An antibody Fv modelled against cerebellin 2

The starting design is an antibody Fv whose heavy chain (HC) and light chain (LC) sit across several strands and adjoining loops of cerebellin 2 precursor, from jawed vertebrates (Gnathostomata). All structures and effects on binding described here come from computational prediction, and none has been measured.

Target sequence: LSLFVFQVLVNIGNHFDLASSIFVAPRKGIYSFSFHVVKVYNRQTIQVSLMQNGYPVISAFAGDQDVTREAASNGVLLHMEREDKVHLKLERGNLMGGWKYSTFSGFLVFPL

Starting design: VH: QVQLQQSDAELVKPGASVKISCKASGYTFANDEIHWAKQKPEQGLEWIGYITLGSGTTKYNEKFKGKATLTADKSSSTAYMQLNSLTSEDSAVYFCKRHYEDHWGQGTTLTVSS VL: DIQMTQSPASLSVSVGETVTITCRASENVRRFLAWYQQKQGKSPQLLVYAASTLADGVPSRFSGSGSGTQYSLKINSLQSEDFGSYYCQHQSRSPHTFGGGTRLEIK

Co-folded model of the target and the binder:
């Protein structure tokens, strides 16, 4: 088992909480999220879901073959109300450690 | 497989306080939320609030502010709910639940009796 | 707070029948709505989340539907193991209120 840990490069307004790795929407609007994940071990599946208010919205999956560094990605535009929460959930497998391989990005596209 | 183990049933007197524990076995994440609910005998469920394990951030149903206090110990993967100034209206089964995977604890029965 | 009005409060039906349980929210809950089954003396178990997505291991005779303020749980071809209580819960914003429950009794 491994923890899903991001190192933050940009966190304008501190809406991404480092202790919990949860993004909290500061205002109503349309937000863009994308993530790219890399698995560690061969013969391991990796599955990551983007969660909104505890519900899975989209997922990415990399299958189990004889490749140790497979990657998966997905992205979405979401309508969020003020204080809606978004985070990634590692459903299966282990991520390649640290910020160099796996990423999670988000930004407000259009305030409503 | 993740399981939530709650502390044993409690019999307490009015005016006392009680602290119910909810220990997660298996793997937990910093963004896990432990939610709490109350169910009086043969009645429905009431949402009390949650705590986020990694940050300690809480949200409460306003009805339970002052009554319930949620805390967590991340190192032991244990969430706690303290109930204060107990009355007979607090007699109920209390459940904890992980928000994202639908794992419920077995429930803790609290009986407040003179 | 968002109030959840669940109906009916109780239902007595035979195996093989189809039942529908409804929840009305006092405001739009944006399909952040779950349905739970609770057997006597047990913890609730998730049946449906996100209004219409079946939880893992839940038989296909269960289905959820709805949007906005109106949501339904349907059980086709009721089985004897389906008796118990059913609850909806919204998770659109705090507090995450439950419906009042539906007690489903088999014959």
């Amino acid at each position: 088992l491994s923890l899903f840990v991001f190192q933050v490069l940009v966190n304008i307004g501190n809406h991404f909480d480092l202790a919990s790795s949860i993004f909290v929407a500061p205002r109503k609007g349309i937000y863009s999220f994308s993530f790219h994940v890399v698995k560690v071990y061969n013969r391991q599946t990796i599955q990551v879901s983007l969660m909104q208010n505890g519900y899975p919205v989209i997922s990415a999956f990399a299958g189990d073959q004889d490749v140790t560094r497979e990657a998966a990605s997905n992205g979405v535009l979401l309508h969020m109300e003020r204080e809606d929460k978004v985070h990634l959930k590692l459903e299966r497998g282990n991520l390649m450690g640290g910020w160099k391989y796996s990423t999670f990005s988000g930004f407000l596209v259009f305030p409503l | 497989q993740v399981q939530l183990q709650q502390s044993d049933a409690e019999l307490v007197k009015p005016g006392a306080s009680v602290k119910i524990s909810c220990k997660a076995s298996g793997y937990t994440f910093a963004n896990d939320e432990i939610h709490w609910a109350k169910q009086k005998p043969e009645q429905g469920l009431e949402w009390i609030g949650y705590i986020t394990l990694g940050s300690g951030t809480t949200k409460y149903n306003e009805k339970f502010k002052g009554k319930a206090t949620l805390t967590a110990d991340k190192s032991s993967s244990t969430a706690y709910m303290q109930l204060n100034s107990l009355t007979s209206e607090d007699s109920a089964v209390y459940f904890c639940k992980r928000h994202y995977e639908d794992h419920w604890g077995q429930g803790t029965t609290l009986t407040v009796s003179s | 707070d968002i109030q959840m009005t669940q109906s009916p409060a109780s239902l007595s039906v035979s195996v093989g029948e189809t039942v529908t349980i409804t929840c009305r929210a006092s405001e739009n809950v944006r399909r952040f709505l779950a349905w739970y089954q609770q057997k006597q003396g047990k913890s609730p178990q998730l049946l449906v989340y996100a209004a219409s997505t079946l939880a893992d291991g839940v038989p296909s005779r269960f289905s959820g539907s709805g949007s906005g303020t109106q949501y339904s749980l349907k059980i086709n071809s009721l089985q004897s193991e389906d008796f118990g209580s059913y609850y909806c819960q919204h998770q659109s914003r705090s507090p995450h209120t439950f419906g009042g429950g539906t007690r489903l009794e088999i014959k």

Numbering is sequential along each chain shown and follows no antibody scheme. Binder residues are marked HC or LC, and unmarked residues belong to the target.

In CDR-H1, HC Y27 lies against L1, S2 and L3, HC A30 touches S20, and HC N31 rests on I22 while hydrogen bonding to H87 and the backbone of L88. Salt bridges join HC E33 to K85, HC K59 to E83, HC E101 to K89 and LC R30 to D84, and HC Y50 adds a hydrogen bond to K85. In CDR-H3, HC H99 bonds to the backbone of N53, and HC Y100 lies among M51, G54, H87 and K89. LC F32, LC A50 and LC Q91 gather around Y55, with LC Y49 against the neighbouring P56.

1. The first variant combines HC Y27→K, HC Y50→R and HC Y100→K, and is predicted to be damaging relative to the starting design. The tyrosines, one in each heavy-chain CDR, supply contact with L1 to L3, a hydrogen bond to K85, and a broad surface against M51, G54, H87 and K89, respectively. The variant cannot be placed reliably, so its contacts are unknown. Replacing rings with positive side chains near K85 and K89 plausibly costs packing and adds repulsion, but no single change can be blamed. The starting design is kept.

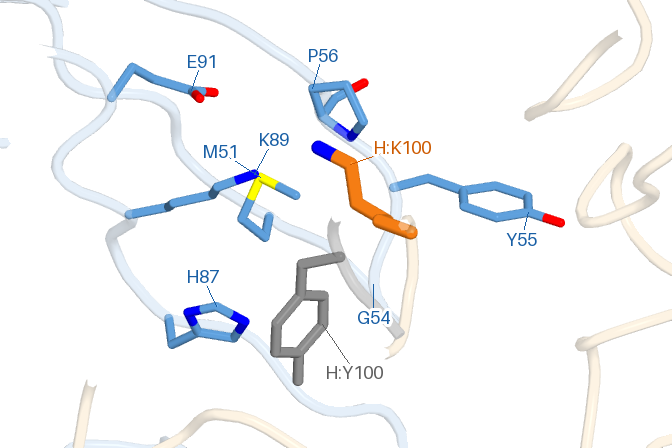
HC Y100→K, with the variant laid onto the earlier design's pose, is shown near G54, H87 and K89, with the old side chain in gray, the new one in orange and target residues in blue. Each close-up shows one of several predicted models, with close polar atoms joined by dashes; the description keeps to bonds found in a majority of the models.

2. LC A50→L, in CDR-L2, is predicted to be damaging. The alanine's methyl group lies against Y55, whereas the leucine variant adopts no dependable binding geometry. Leucine is chemically a reasonable partner for an aromatic ring, so the difficulty may lie in fitting its bulk into this particular arrangement of the interface. The change is dropped.

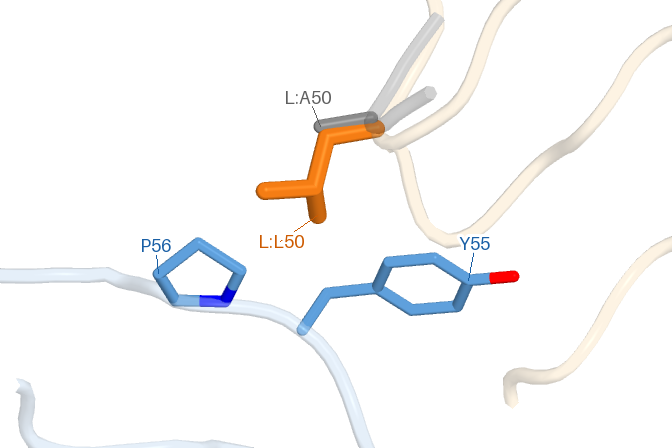
LC A50→L is shown with target Y55 and P56.

3. For LC F32→Y, in CDR-L1, the predicted effect is damaging. The phenylalanine ring rests against Q52, N53 and Y55. Tyrosine keeps the ring and adds a hydroxyl, which needs both room and a hydrogen-bonding partner. The variant's placement is too uncertain to show whether it finds either, and the loss remains unexplained. The starting design is still the best so far.

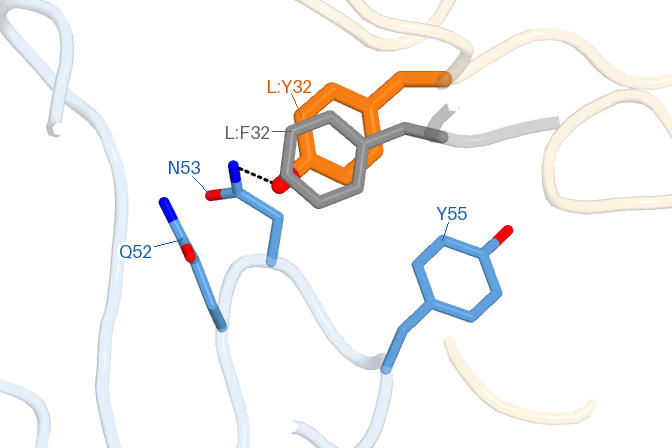
LC F32→Y is shown with target Q52, N53 and Y55.

4. HC H99→Y, in CDR-H3, is predicted to be tolerated, performing about as well as the starting design. Tyrosine preserves the histidine's hydrogen bond to the N53 backbone, and its larger ring also settles against N53 and G54. However, HC N31 loses its bond to the L88 backbone, and HC Y100 parts from M51 and K89. The local gain seems to be offset by these losses, and the change is not adopted.

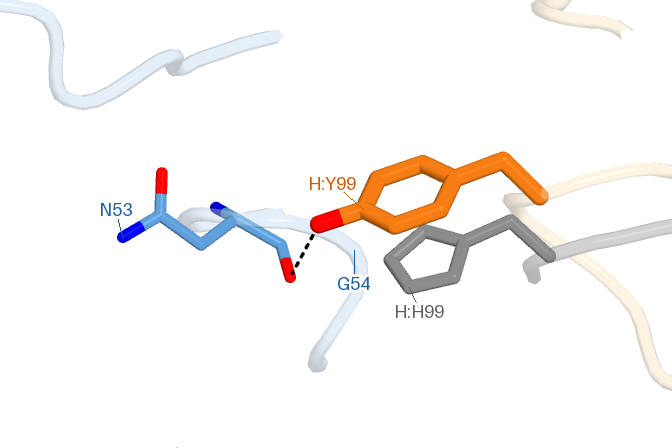
HC H99→Y is shown with target N53 and G54.

5. Together, HC Y27→L, HC E33→D and LC F32→Y are predicted to be advantageous. HC L27 has no lasting contact with the target, giving up the tyrosine's hold on L1 to L3, including a bond to the L3 backbone. HC D33 keeps the salt bridge to K85 with a shorter side chain. LC Y32 stays against N53 and Y55 and hydrogen bonds to Q52 and N53, whose amides suit a hydroxyl. CDR-H3 also rearranges: HC Y100 leaves M51 and H87 for Y55 and P56, and HC H99 loses its bond to N53. Since LC F32→Y alone is predicted to be damaging, the benefit cannot simply be assigned to it; the heavy-chain changes may allow a fit that accommodates the hydroxyl. All three are carried forward in the new best design so far.

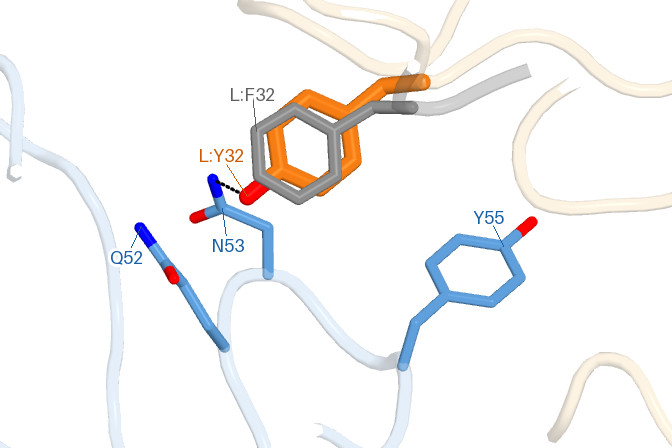
LC F32→Y is shown beside target Q52, N53 and Y55.

6. Made on this new background, LC A50→L is predicted to be tolerated, with no clear gain or loss. The alanine here only grazes Y55, and leucine reaches far enough to lie against it. In exchange, HC Y100 loses P56, and HC E101 loses both its salt bridge to K89 and its unfavourable proximity to E91. These effects appear to cancel, and alanine is retained.

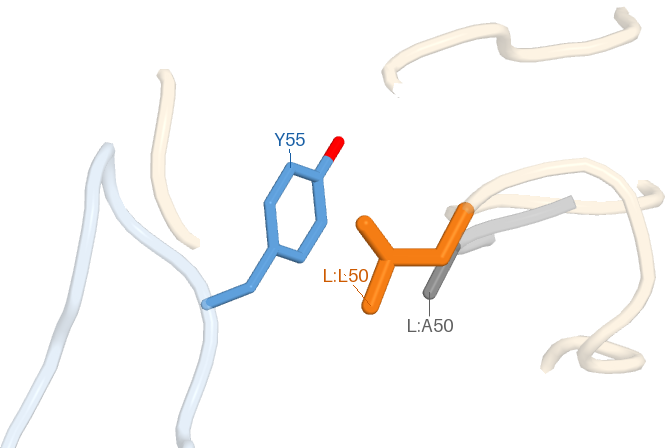
LC A50→L is shown with target Y55.

7. The prediction for HC N31→L, in CDR-H1, is that it is severely damaging. In the best design so far, the asparagine fits against S2, I22 and H87 and hydrogen bonds to S2, H87 and the L88 backbone. Leucine is similar in size, but its side chain can neither donate nor accept a hydrogen bond, and no credible complex emerges. This suggests that the site needs the amide's polar interactions and that filling the space is insufficient. Asparagine stays.

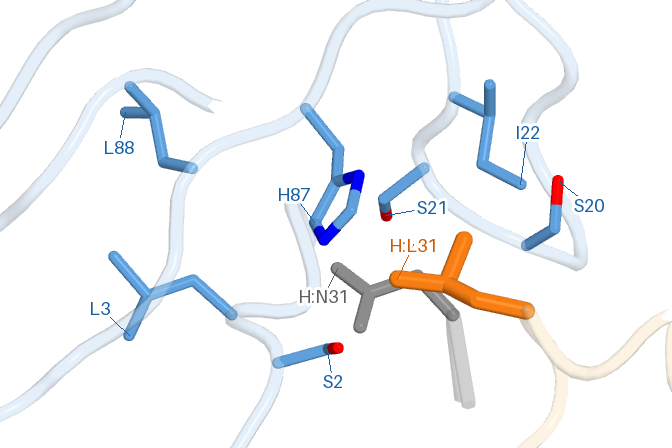
HC N31→L is shown among target S2, I22, H87 and L88.

8. LC Q91→H, in CDR-L3, is predicted to be damaging. The glutamine both lies against Y55 and hydrogen bonds to it, while the histidine variant's position on the target is unresolved. Histidine can also form hydrogen bonds, but its rigid ring may be unable to reproduce the reach and angle of the flexible amide. The change is set aside.

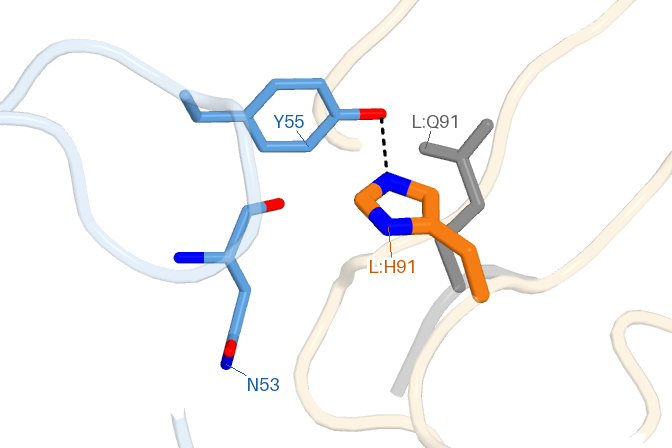
LC Q91→H is shown with target N53 and Y55.

9. A variant carrying HC N31→D, LC R30→K and LC Y49→H is predicted to be severely damaging, and its contacts cannot be established. Aspartate keeps the shape of HC N31 but loses the amide donor and brings a charge to the site by H87 and L88. Lysine keeps the charge of LC R30, though not the broad guanidinium group of a residue that pairs with D84 and touches E81. Histidine offers a smaller ring than the framework residue LC Y49, which now lies against Y55. The result agrees with the sensitivity of HC N31 in variant 7, but any of the changes could contribute, and none is kept.

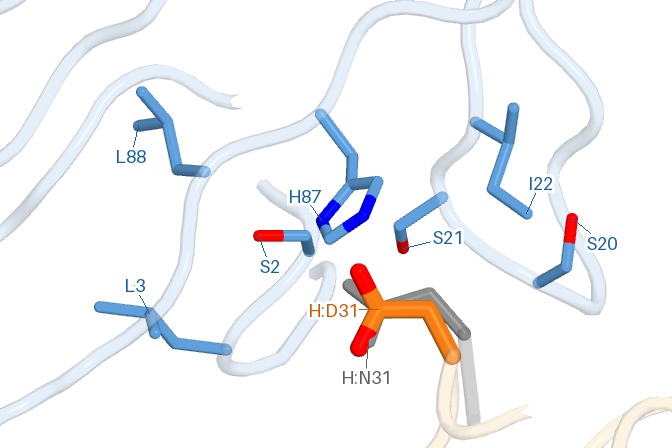
HC N31→D, with the variant laid onto the earlier design's pose, is shown near target S2, I22, H87 and L88.

10. With HC F29→Q, in CDR-H1, the change is predicted to be advantageous. The phenylalanine merely brushes S2, whereas glutamine forms a hydrogen bond to the backbone of L90, in a target strand. HC N31 loses its bond to S2 at the same time. A polar side chain probably suits this position because it can engage backbone groups that a hydrocarbon ring cannot satisfy. This variant becomes the best design so far.

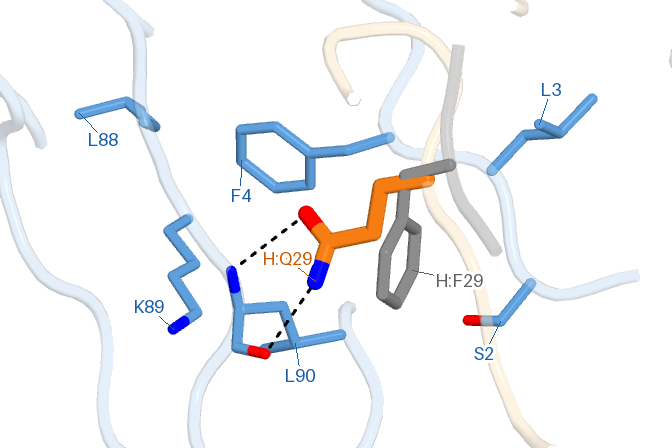
HC F29→Q is shown with target S2, L88, K89 and L90.

11. At the same position, HC Q29→L is predicted to be damaging. The bond to the L90 backbone disappears, and leucine lies against L3 instead. This hydrophobic contact with a loop apparently does not compensate, which supports a preference for polarity here. Glutamine is retained.

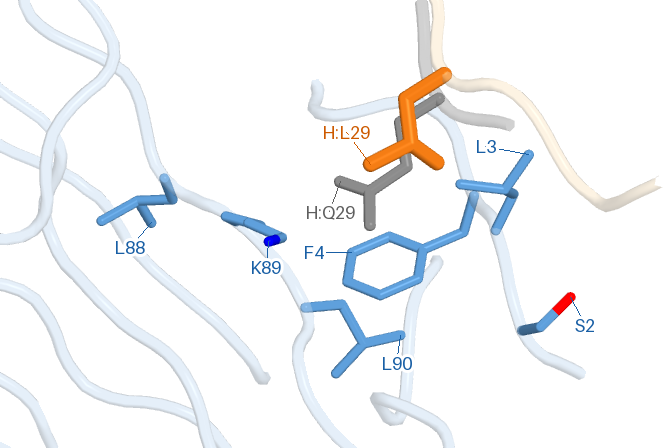
HC Q29→L is shown with target L3 and L90.

12. The combination of HC Q29→I, HC G54→W and LC Y32→H is predicted to be severely damaging. Isoleucine removes the amide that bonds to L90. Tryptophan puts great bulk into CDR-H2, where the glycine only skims A19, and may also restrict the loop's backbone. Histidine shortens the side chain that bonds to N53 and rests against N53 and Y55. With no trustworthy model of the complex, these possible costs cannot be separated, and the best design so far is unchanged.

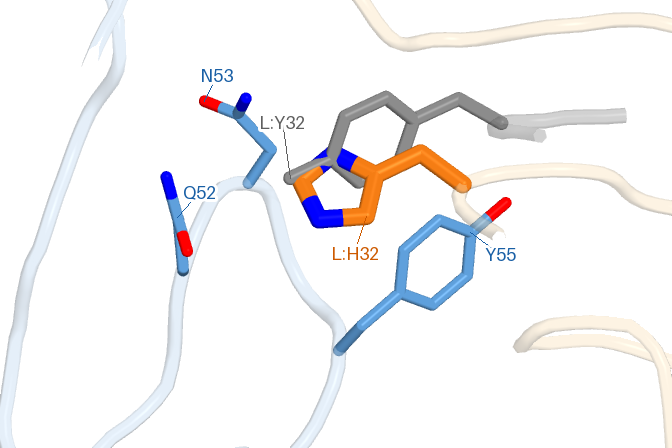
LC Y32→H is shown with target Q52, N53 and Y55.

13. LC A50→L, now made on the design containing HC Q29, is predicted to be advantageous. The alanine has no persistent target contact in this background, and leucine spans the gap to Y55 without the losses seen in variant 6. The same change has thus gone from damaging to tolerated to advantageous as the alanine's contact with Y55 has gone from close to marginal to absent. A reasonable inference is that the larger side chain helps only when there is space to fill. It is carried forward into the new best design so far.

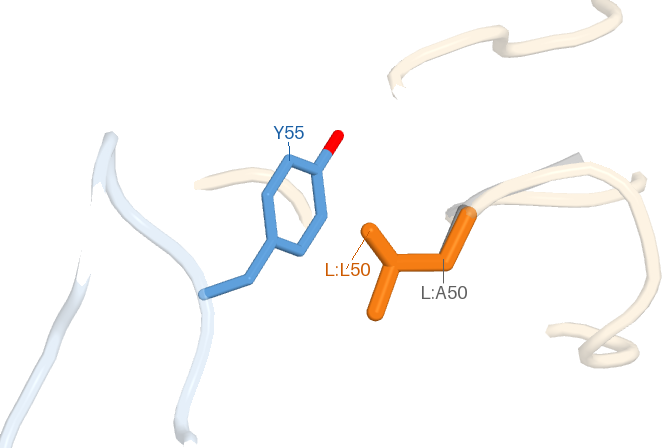
LC A50→L is shown next to target Y55.

14. HC Y100→F, in CDR-H3, is predicted to be tolerated, leaving the design about level. Phenylalanine lies against Y55 and P56 just as tyrosine does. The ring therefore seems to supply the useful contact, as suits an aromatic and proline surface, with little contribution from the hydroxyl. Tyrosine is kept.

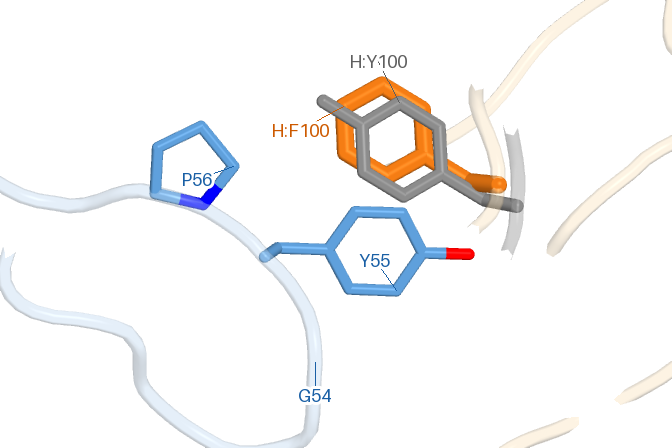
HC Y100→F is shown with target G54, Y55 and P56.

15. HC Q29→T is predicted to be tolerated, with essentially no net effect. In the design containing LC L50, the glutamine no longer bonds to L90 and only lightly touches L1 to L3 and L88 to L90. Threonine rests against L3, while HC N31 loses its bond to the L88 backbone. Leucine also touches L3 in variant 11 yet fares worse, perhaps because it is wholly nonpolar, or because the glutamine it replaces still has a hydrogen bond to lose. The change is not adopted.

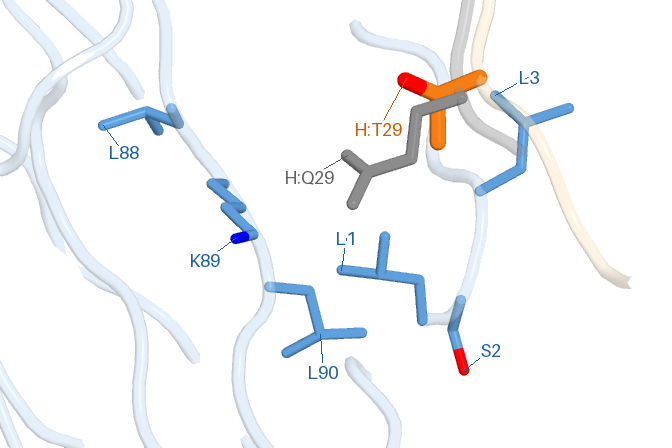
HC Q29→T is shown with target L3, L88 and L90.

The best design overall is variant 13, which carries HC Y27→L, HC F29→Q, HC E33→D, LC F32→Y and LC A50→L. It is predicted to bind far better than the starting design, although its modelled interface is only moderately certain.

Final design: VH: QVQLQQSDAELVKPGASVKISCKASGLTQANDDIHWAKQKPEQGLEWIGYITLGSGTTKYNEKFKGKATLTADKSSSTAYMQLNSLTSEDSAVYFCKRHYEDHWGQGTTLTVSS VL: DIQMTQSPASLSVSVGETVTITCRASENVRRYLAWYQQKQGKSPQLLVYLASTLADGVPSRFSGSGSGTQYSLKINSLQSEDFGSYYCQHQSRSPHTFGGGTRLEIK

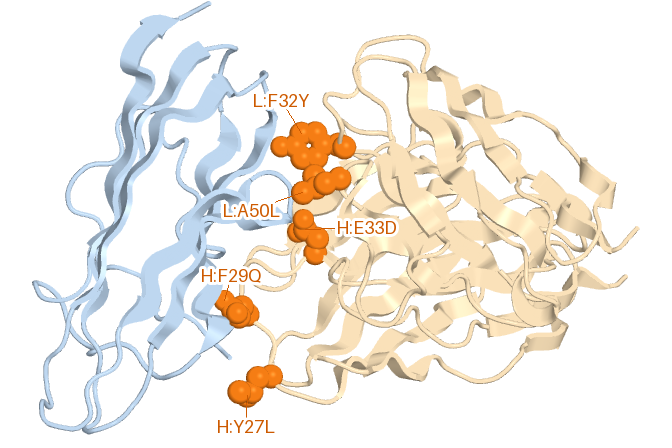
The whole final complex is shown with the target in pale blue, the binder in pale orange and the side chains that differ from the start as orange spheres.

The predictions favour a binder that surrounds Y55 with rings and hydrophobic surface. HC Y100, where phenylalanine serves equally, covers Y55 and P56, joined at Y55 by LC Y49, LC Y32 and LC L50. The glutamine at LC 91 hydrogen bonds to Y55, and LC Y32 to N53. Tyrosine at LC 32 and leucine at LC 50 depend on their background, since each is predicted to be damaging when added alone to the starting design.

Around I22, H87 and the L88 backbone, the favoured residue is the neutral amide of HC N31. Nearby, HC 29 does best with a polar side chain, glutamine or threonine, although the bond to L90 does not persist in the final model. The charged surface is met by complementary residues: acidic HC D33 and the hydrogen-bonding HC Y50 at K85, HC E101 at K89 despite the nearby E91, HC K59 at E83 and LC R30 at D84. These pairings are modelled but not individually tested.

The predictions argue against leucine at HC 31 or HC 29 and histidine at LC 91. On the weaker evidence of combined changes, they also disfavour aspartate at HC 31, tryptophan at HC 54, histidine in place of the light-chain tyrosines that meet Y55, and positive side chains facing K85 and K89.